# A nanobody at the surface of a cytochrome c domain

The starting design is a 124-residue nanobody set against a cytochrome c domain-containing protein from a Halothiobaceae-family bacterium, listed as Halothiobacillaceae bacterium.

Target sequence: MIKQIQTVFVMSLIGLFLNGMAYAADPGNGGQVYSRHCTTCHGDGGRGTMPGVPDFTRGQGLFKPNSDLISIIEQGKQIMPAYQGILSRGEMDDVVAYIRSMY

Starting nanobody: QVQLVESGGGLVQAGGSLRLSCAASGRTSGIARMGWFRQAPGKEREFVAAIKWSDGSTYYADSVKGRFTISRDNAKNTVYLQMNSLKPEDTAVYYCAAGSGETFGGKSQYKVYWGQGTQVTVSS

This is the structural model for those sequences.
Amino acid sequence: MIKQIQTVFVMSLIGLFLNGMAYAADPGNGGQVYSRHCTTCHGDGGRGTMPGVPDFTRGQGLFKPNSDLISIIEQGKQIMPAYQGILSRGEMDDVVAYIRSMY
Amino acid sequence: QVQLVESGGGLVQAGGSLRLSCAASGRTSGIARMGWFRQAPGKEREFVAAIKWSDGSTYYADSVKGRFTISRDNAKNTVYLQMNSLKPEDTAVYYCAAGSGETFGGKSQYKVYWGQGTQVTVSS
Repeated sequence: MIKQIQTVFVMSLIGLFLNGMAYAADPGNGGQVYSRHCTTCHGDGGRGTMPGVPDFTRGQGLFKPNSDLISIIEQGKQIMPAYQGILSRGEMDDVVAYIRSMY
Repeated sequence: QVQLVESGGGLVQAGGSLRLSCAASGRTSGIARMGWFRQAPGKEREFVAAIKWSDGSTYYADSVKGRFTISRDNAKNTVYLQMNSLKPEDTAVYYCAAGSGETFGGKSQYKVYWGQGTQVTVSS
């Protein structure tokens, strides 16, 4: 009886920890997403390659919540295309983490 | 793959109006957005206005809101910039830009194409 109760608690605690780990952003994957979709306009180093594109290395455009950066990626802005339906939410989270590491 | 030709620039007095046109040719089926940028002497090129091709949503720089209107003619692959209430600060070379998506085998690339520019000079 005591062994069965301890087993159930351990299994429940493991499940809680695994659920918590599922939400961490991965800037390594973000770098791969960035290289496939963003470098043409934003540059390999995040400095921008065309007028009106922010220089991420100087923090331009980054002083806002992640939700706002995700919305820009989803919907597009000005000449920047929308990525809703192209990138998953996890990929968008990852690329935002990567971009913030450029500052 | 996409060529852009601007027209409609010129000399105009402050308070006047001009209408710029930009015709796209070549592989235009992937165009998702078109717009206008400008570059004044000694300054960086800056955003002016853009239009989303699929639904006609428009974007404007704060400095031109209420004075400039972007519009499109889908059949001609052409965008227009109606510039009203022009100020000397609007003097610049105006560049058309087009953002185009290209897809091969599920792999997408997005490129921005530029026109040669058209001079707008607003005298006081």

All structures and binding outcomes here are computed, not measured. Residues are numbered sequentially along each chain, without an antibody numbering scheme.

The nanobody gathers around the target's Q78–P81 loop. Its R33, in CDR1, hydrogen bonds to the backbone of target Q75, Q78 and M80, while its F47, A50 and Y59 rest against Q78. In CDR3, Y110 hydrogen bonds to the backbone of target I79 and leans on P81, and V112 meets target M50 and I79. The framework also takes part: F37, R45 and W114 between them cover target M50, P51 and I79.

## CDR3, CDR1 and the loop around target P81

Trial 1 makes the replacement G99I in the nanobody, and predicted affinity increases. The glycine only grazes target I79, whereas isoleucine lies against M50, I79 and P81, probably filling a nonpolar gap. Nearby contacts rearrange: binder F37 gains target M50, and binder Y110 loses its bond to the I79 backbone. This design becomes the running best.

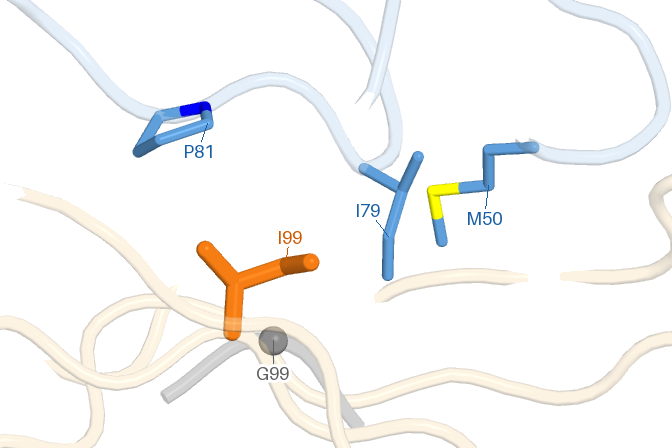
G99I beside target M50, I79 and P81, with the old side chain gray, the new one orange and target residues blue. Only one of the repeated predictions is pictured each time, with dashes for its possible hydrogen bonds; only those that persist from model to model count as bonds in the text.

Trial 2 adds A32L/R33Q/Y110D, and the design ranks higher. Leucine makes fuller contact with target P81 than alanine does, and glutamine preserves arginine's bonds to the Q78 and M80 backbone. Position 110 leaves target P81, A82 and I86 to hydrogen bond with H37 and Y83 and pair backbone to backbone with R36. Binder K52 takes over the bond to target Q75. The comparison cannot divide the credit, and all three replacements are carried forward with I99.

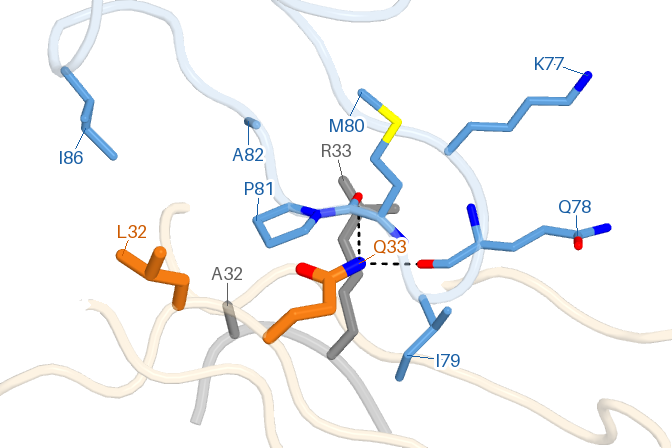
R33Q and A32L against target K77 through A82 and I86.

## Around target R36, H37 and P81

Trial 3, S108A, leaves predicted affinity about the same. Serine skims target R36 and H37, and alanine skims only R36, so the hydroxyl seems to contribute little. The running best keeps S108.

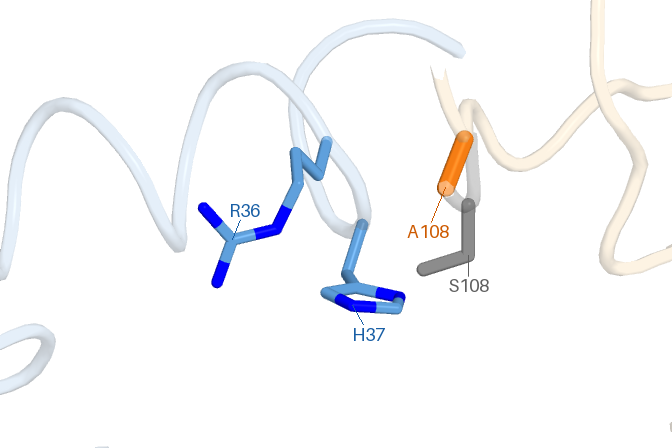
S108A near target R36 and H37.

Trial 4 tries the reversion D110Y, and predicted binding is far weaker. Tyrosine touches target T40, P81 and Y83 and still hydrogen bonds to Y83, but the bonds to R36 and H37 disappear. Binder Q33 also loses its bond to target Q78. In this background, a short polar side chain anchored to the helix appears more useful than a broad ring.

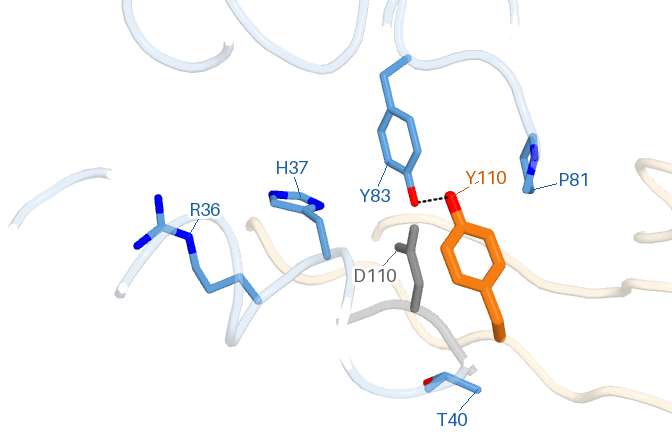
D110Y among target R36, H37, T40, P81 and Y83.

With K107V in trial 5, the ranking is essentially unchanged. Neither lysine nor valine holds a lasting contact with the target, which may be why losing the charge matters so little. K107 stays.

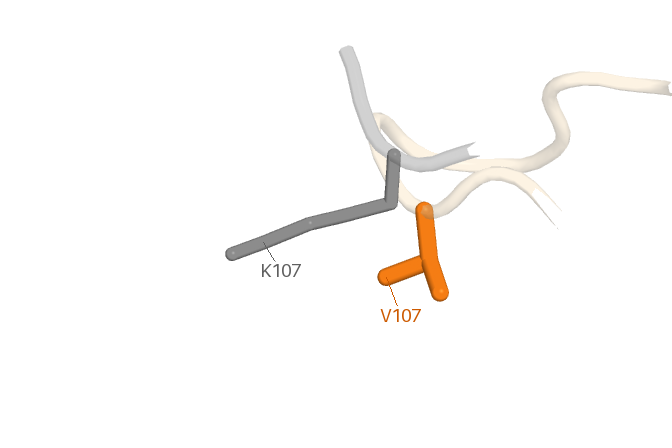
K107V, with no target residue close enough to draw.

Trial 6 combines L32W/G35V/K111S and gives a far poorer predicted binder. Beforehand, L32 sits on target P81, while G35 and K111 only brush target I79 and T40, respectively. The variant cannot be placed reliably, so its contacts are unknown. Added bulk at 32 or 35 could crowd the loop, but no single replacement can be blamed.

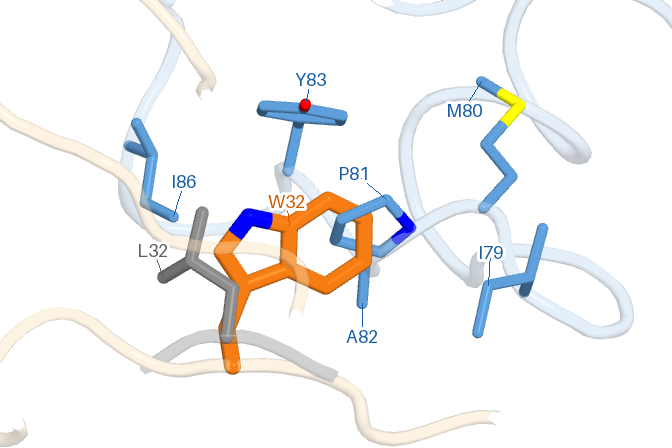
L32W near target I79 through Y83 and I86, with the variant laid onto the earlier design's pose.

In trial 7, D110N, predicted affinity decreases sharply. Asparagine is nearly the same shape as aspartate but neutral. It keeps the bonds to target R36 and Y83, bonds to H37 at its backbone, and adds a backbone bond to T40, so the contacts alone hardly explain the drop. Since tyrosine also does poorly, the carboxylate itself may be what suits H37 and Y83. D110 remains.

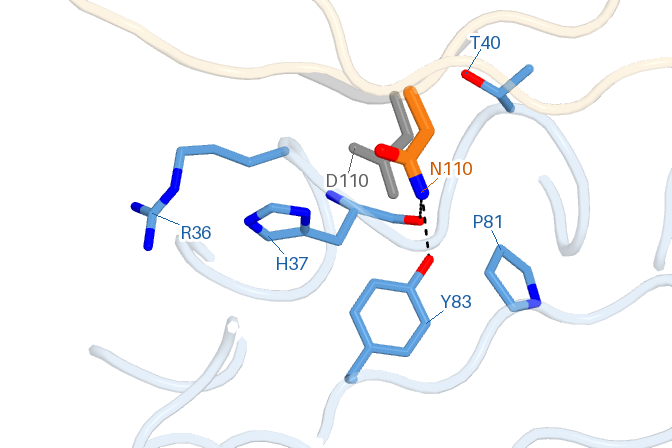
D110N with target R36, H37, T40, P81 and Y83.

## Around target Q78, I79 and M50

Trial 8 introduces Y59G, which ranks lower. The CDR2 tyrosine lies along target K77 and Q78, and glycine maintains no contact in its place. Even polar residues such as lysine and glutamine have hydrocarbon stems for a ring to rest on, and losing that surface is the likely cost.

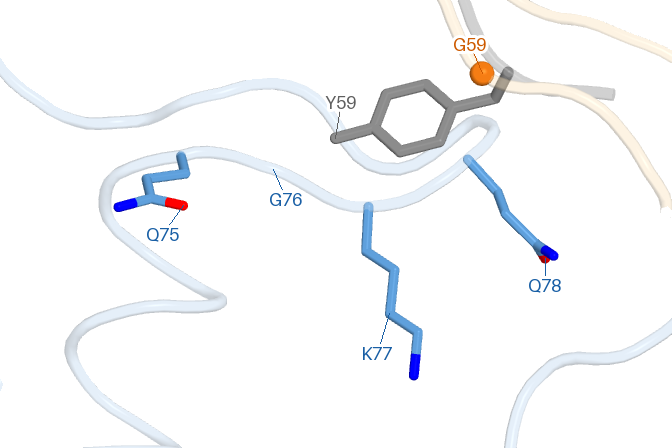
Y59G opposite target Q75 through Q78.

For A50G/Y59F/I99E in trial 9, predicted affinity is far lower. In the running best, A50 contacts target Q78 and I79, Y59 contacts K77 and Q78, and I99 contacts I79 and P81. No dependable arrangement emerges for the variant. Burying glutamate against nonpolar residues is a plausible penalty, though it cannot be separated from the other replacements.

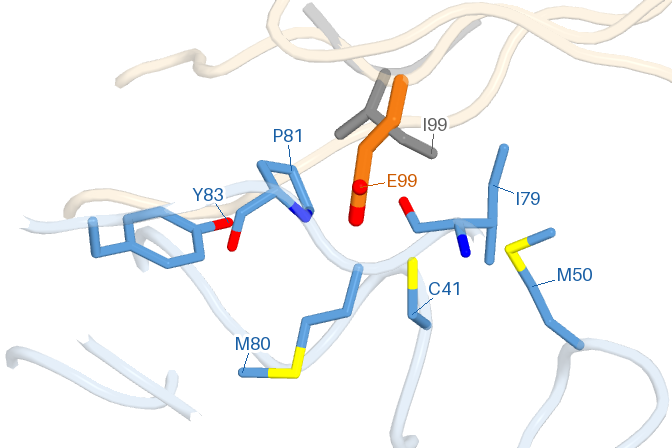
I99E near target M50, I79 and P81, with the variant superimposed on the earlier design's pose.

Trial 10 makes I99L alone, and it ranks far lower. Isoleucine's seat on target I79 and P81 gives way to a complex of uncertain geometry. Leucine has the same size and similar hydrophobicity but branches one carbon farther from the backbone, which suggests that this site depends on shape as well as nonpolar character.

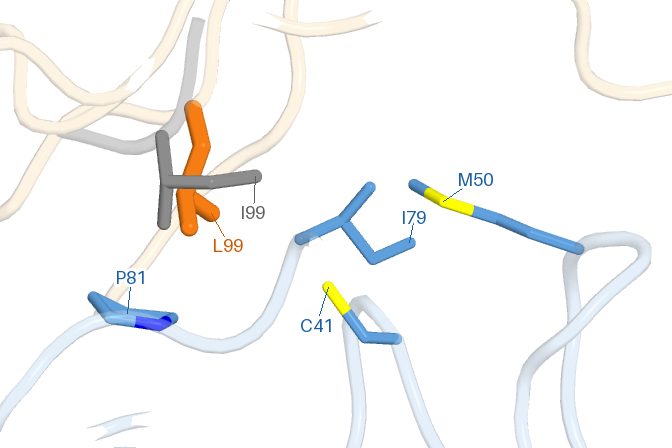
I99L beside target C41, M50, I79 and P81.

V112Y, in trial 11, yields a much poorer predicted binder. Valine nestles against target T40 and M50 in the running best, whereas the tyrosine variant has no well-defined position on the target. The ring may be too large for that space.

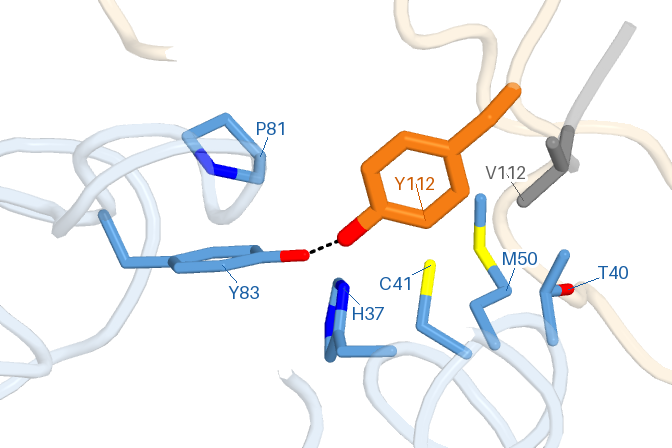
V112Y with target residues including H37, T40, C41 and M50.

Trial 12 brings in L32I/Q33K/A50V, and predicted binding is much weaker. The original residues all meet the target's Q78–P81 loop, and the variant's placement is too uncertain to describe. Glutamine can both donate and accept hydrogen bonds, while lysine's side chain only donates, and valine needs more room than alanine. Either change could matter, as could the new branching at 32.

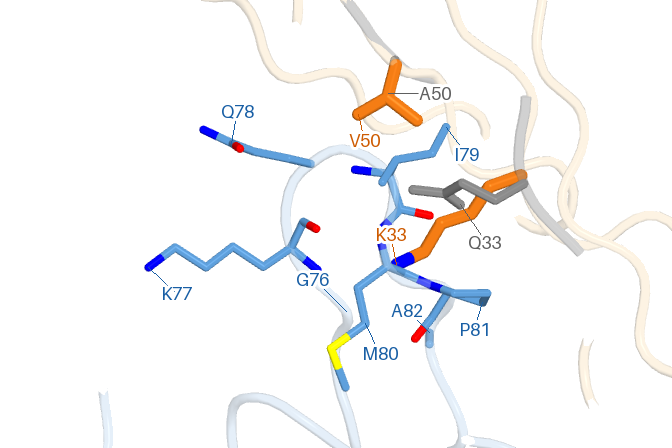
Q33K and A50V along target G76 through A82, with the variant laid onto the earlier design's pose.

With Y59I in trial 13, predicted affinity decreases greatly. Isoleucine still reaches target Q78 but not K77, and binder A50 and Q33 lose their packing against target Q78 and M80, respectively. Together with the glycine result, this points to a preference for tyrosine's long, flat side chain. The contacts do not clearly explain why isoleucine costs more than glycine.

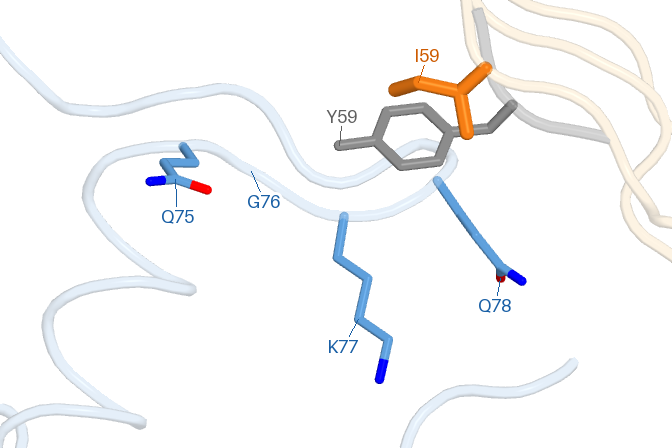
Y59I facing target Q75 through Q78.

## The flank at target P81 and I86

Trial 14 tests L32I by itself, and predicted affinity is lower. Both side chains touch target P81, but packing lapses elsewhere: binder Q33 with target M80, A50 with Q78, and Y59 with K77. Branching nearer the backbone may shift how the nanobody sits. The running best is still the design from trial 2.

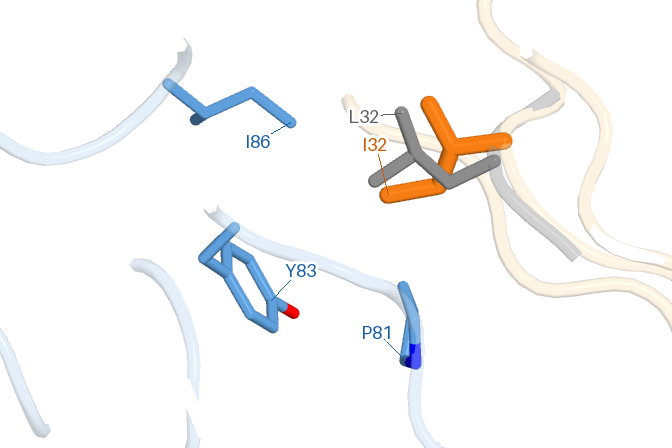
L32I next to target P81, Y83 and I86.

Trial 15, G101L, gives a better predicted binder. Glycine has no persistent partner, while leucine reaches target I86, and binder D110 now also packs against target Y83. Covering more nonpolar surface is the likely benefit. The packing that lapses with L32I lapses here too, so those losses alone cannot account for that earlier result. L101 joins the running best.

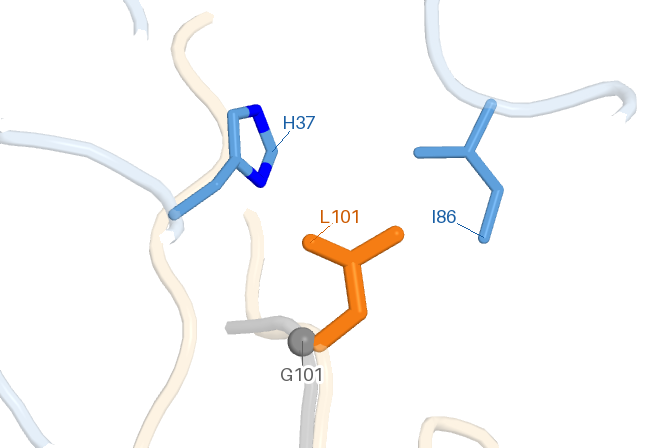
G101L with target H37 and I86.

## Target I79 and the surrounding rim

Trial 16 makes A97Y, and the design ranks far lower. Alanine scarcely reaches target I79; tyrosine presses against it, and new hydrogen bonds appear elsewhere. However, binder F37 loses target M50 and P51, and binder R45 loses P51. The ring seems to gain its own contact by pushing the framework off that loop.

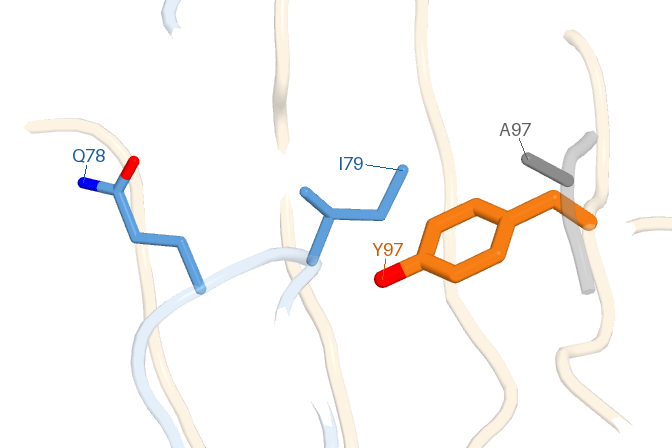
A97Y beside target Q78 and I79.

After M34I in trial 17, predicted binding is about as strong as before. Either residue only grazes target I79, and a new hydrogen bond from binder Y59 to the target Q75 backbone brings no evident advantage. M34 is retained.

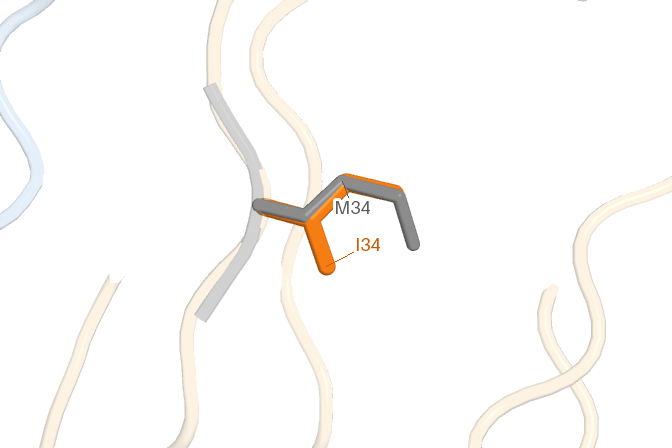
M34I, with no target residue near enough to be shown.

Trial 18 applies Y59V/L101Y/K111T, and predicted affinity is much lower. Before the change, Y59 rests on target Q78, L101 rests on I86, and K111 lightly touches T40. Afterward there is no trustworthy pose. Losing Y59 fits the earlier results at that position, but the other replacements may also contribute.

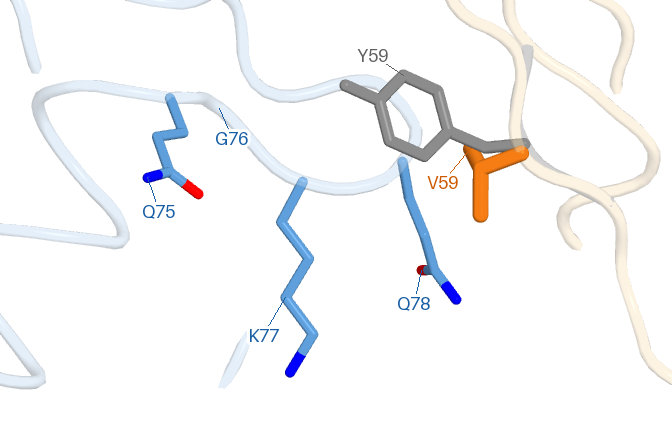
Y59V near target Q75 through Q78, with the variant overlaid on the earlier design's pose.

With L32Q/D110S/V112N in trial 19, predicted binding is far weaker. In the running best, L32 covers target P81 and I86, V112 meets T40 and M50, and D110 bonds to R36, H37 and Y83. The variant finds no convincing position. Making nonpolar contacts polar while removing the carboxylate plausibly undermines all these sites, in unknown proportions.

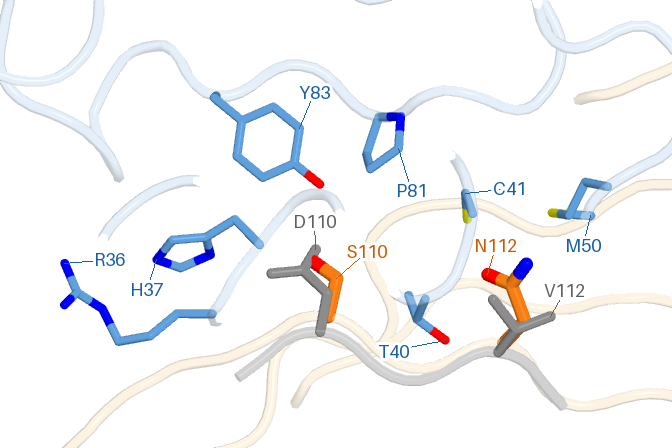
D110S and V112N near target R36, H37, T40, M50 and Y83, with the variant laid onto the earlier design's pose.

## The whole interface

The overall best is the design from trial 15, carrying A32L/R33Q/G99I/G101L/Y110D. It ranks far higher than the start, and its interface is predicted with confidence.

Final nanobody: QVQLVESGGGLVQAGGSLRLSCAASGRTSGILQMGWFRQAPGKEREFVAAIKWSDGSTYYADSVKGRFTISRDNAKNTVYLQMNSLKPEDTAVYYCAAISLETFGGKSQDKVYWGQGTQVTVSS

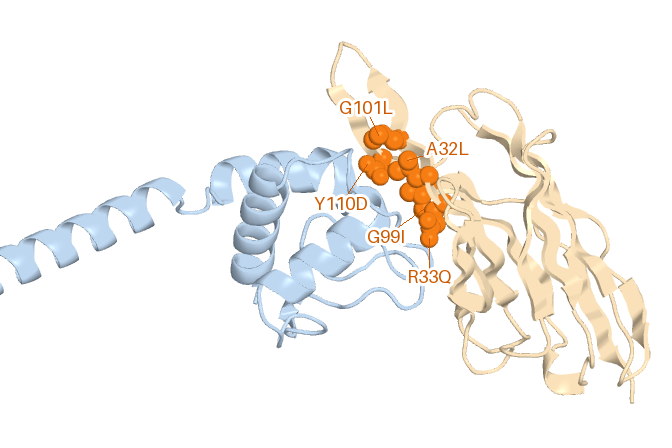
The final complex, with the target pale blue, the binder pale orange and side chains that differ from the start as orange spheres.

The predictions favor a binder that covers the target's nonpolar patches with closely fitted side chains: isoleucine at 99 on I79 and P81, leucine at 32 on P81 and I86, leucine at 101 on I86, and compact valine at 112 on T40 and M50. The favored polar contacts come from aspartate at 110, facing target H37 and Y83, and glutamine at 33, on the Q78 backbone, although glutamine is never tested alone. Tyrosine is preferred at 59 beside target Q78, with framework F37, R45 and W114 seated on the M50–P51 loop.

Binder positions 34, 107 and 108 tolerate the replacements tried, without gain. The predictions argue against tyrosine's bulk at 97 or 112, losing the ring at 59, neutralizing 110, and treating leucine and isoleucine as interchangeable at 32 or 99.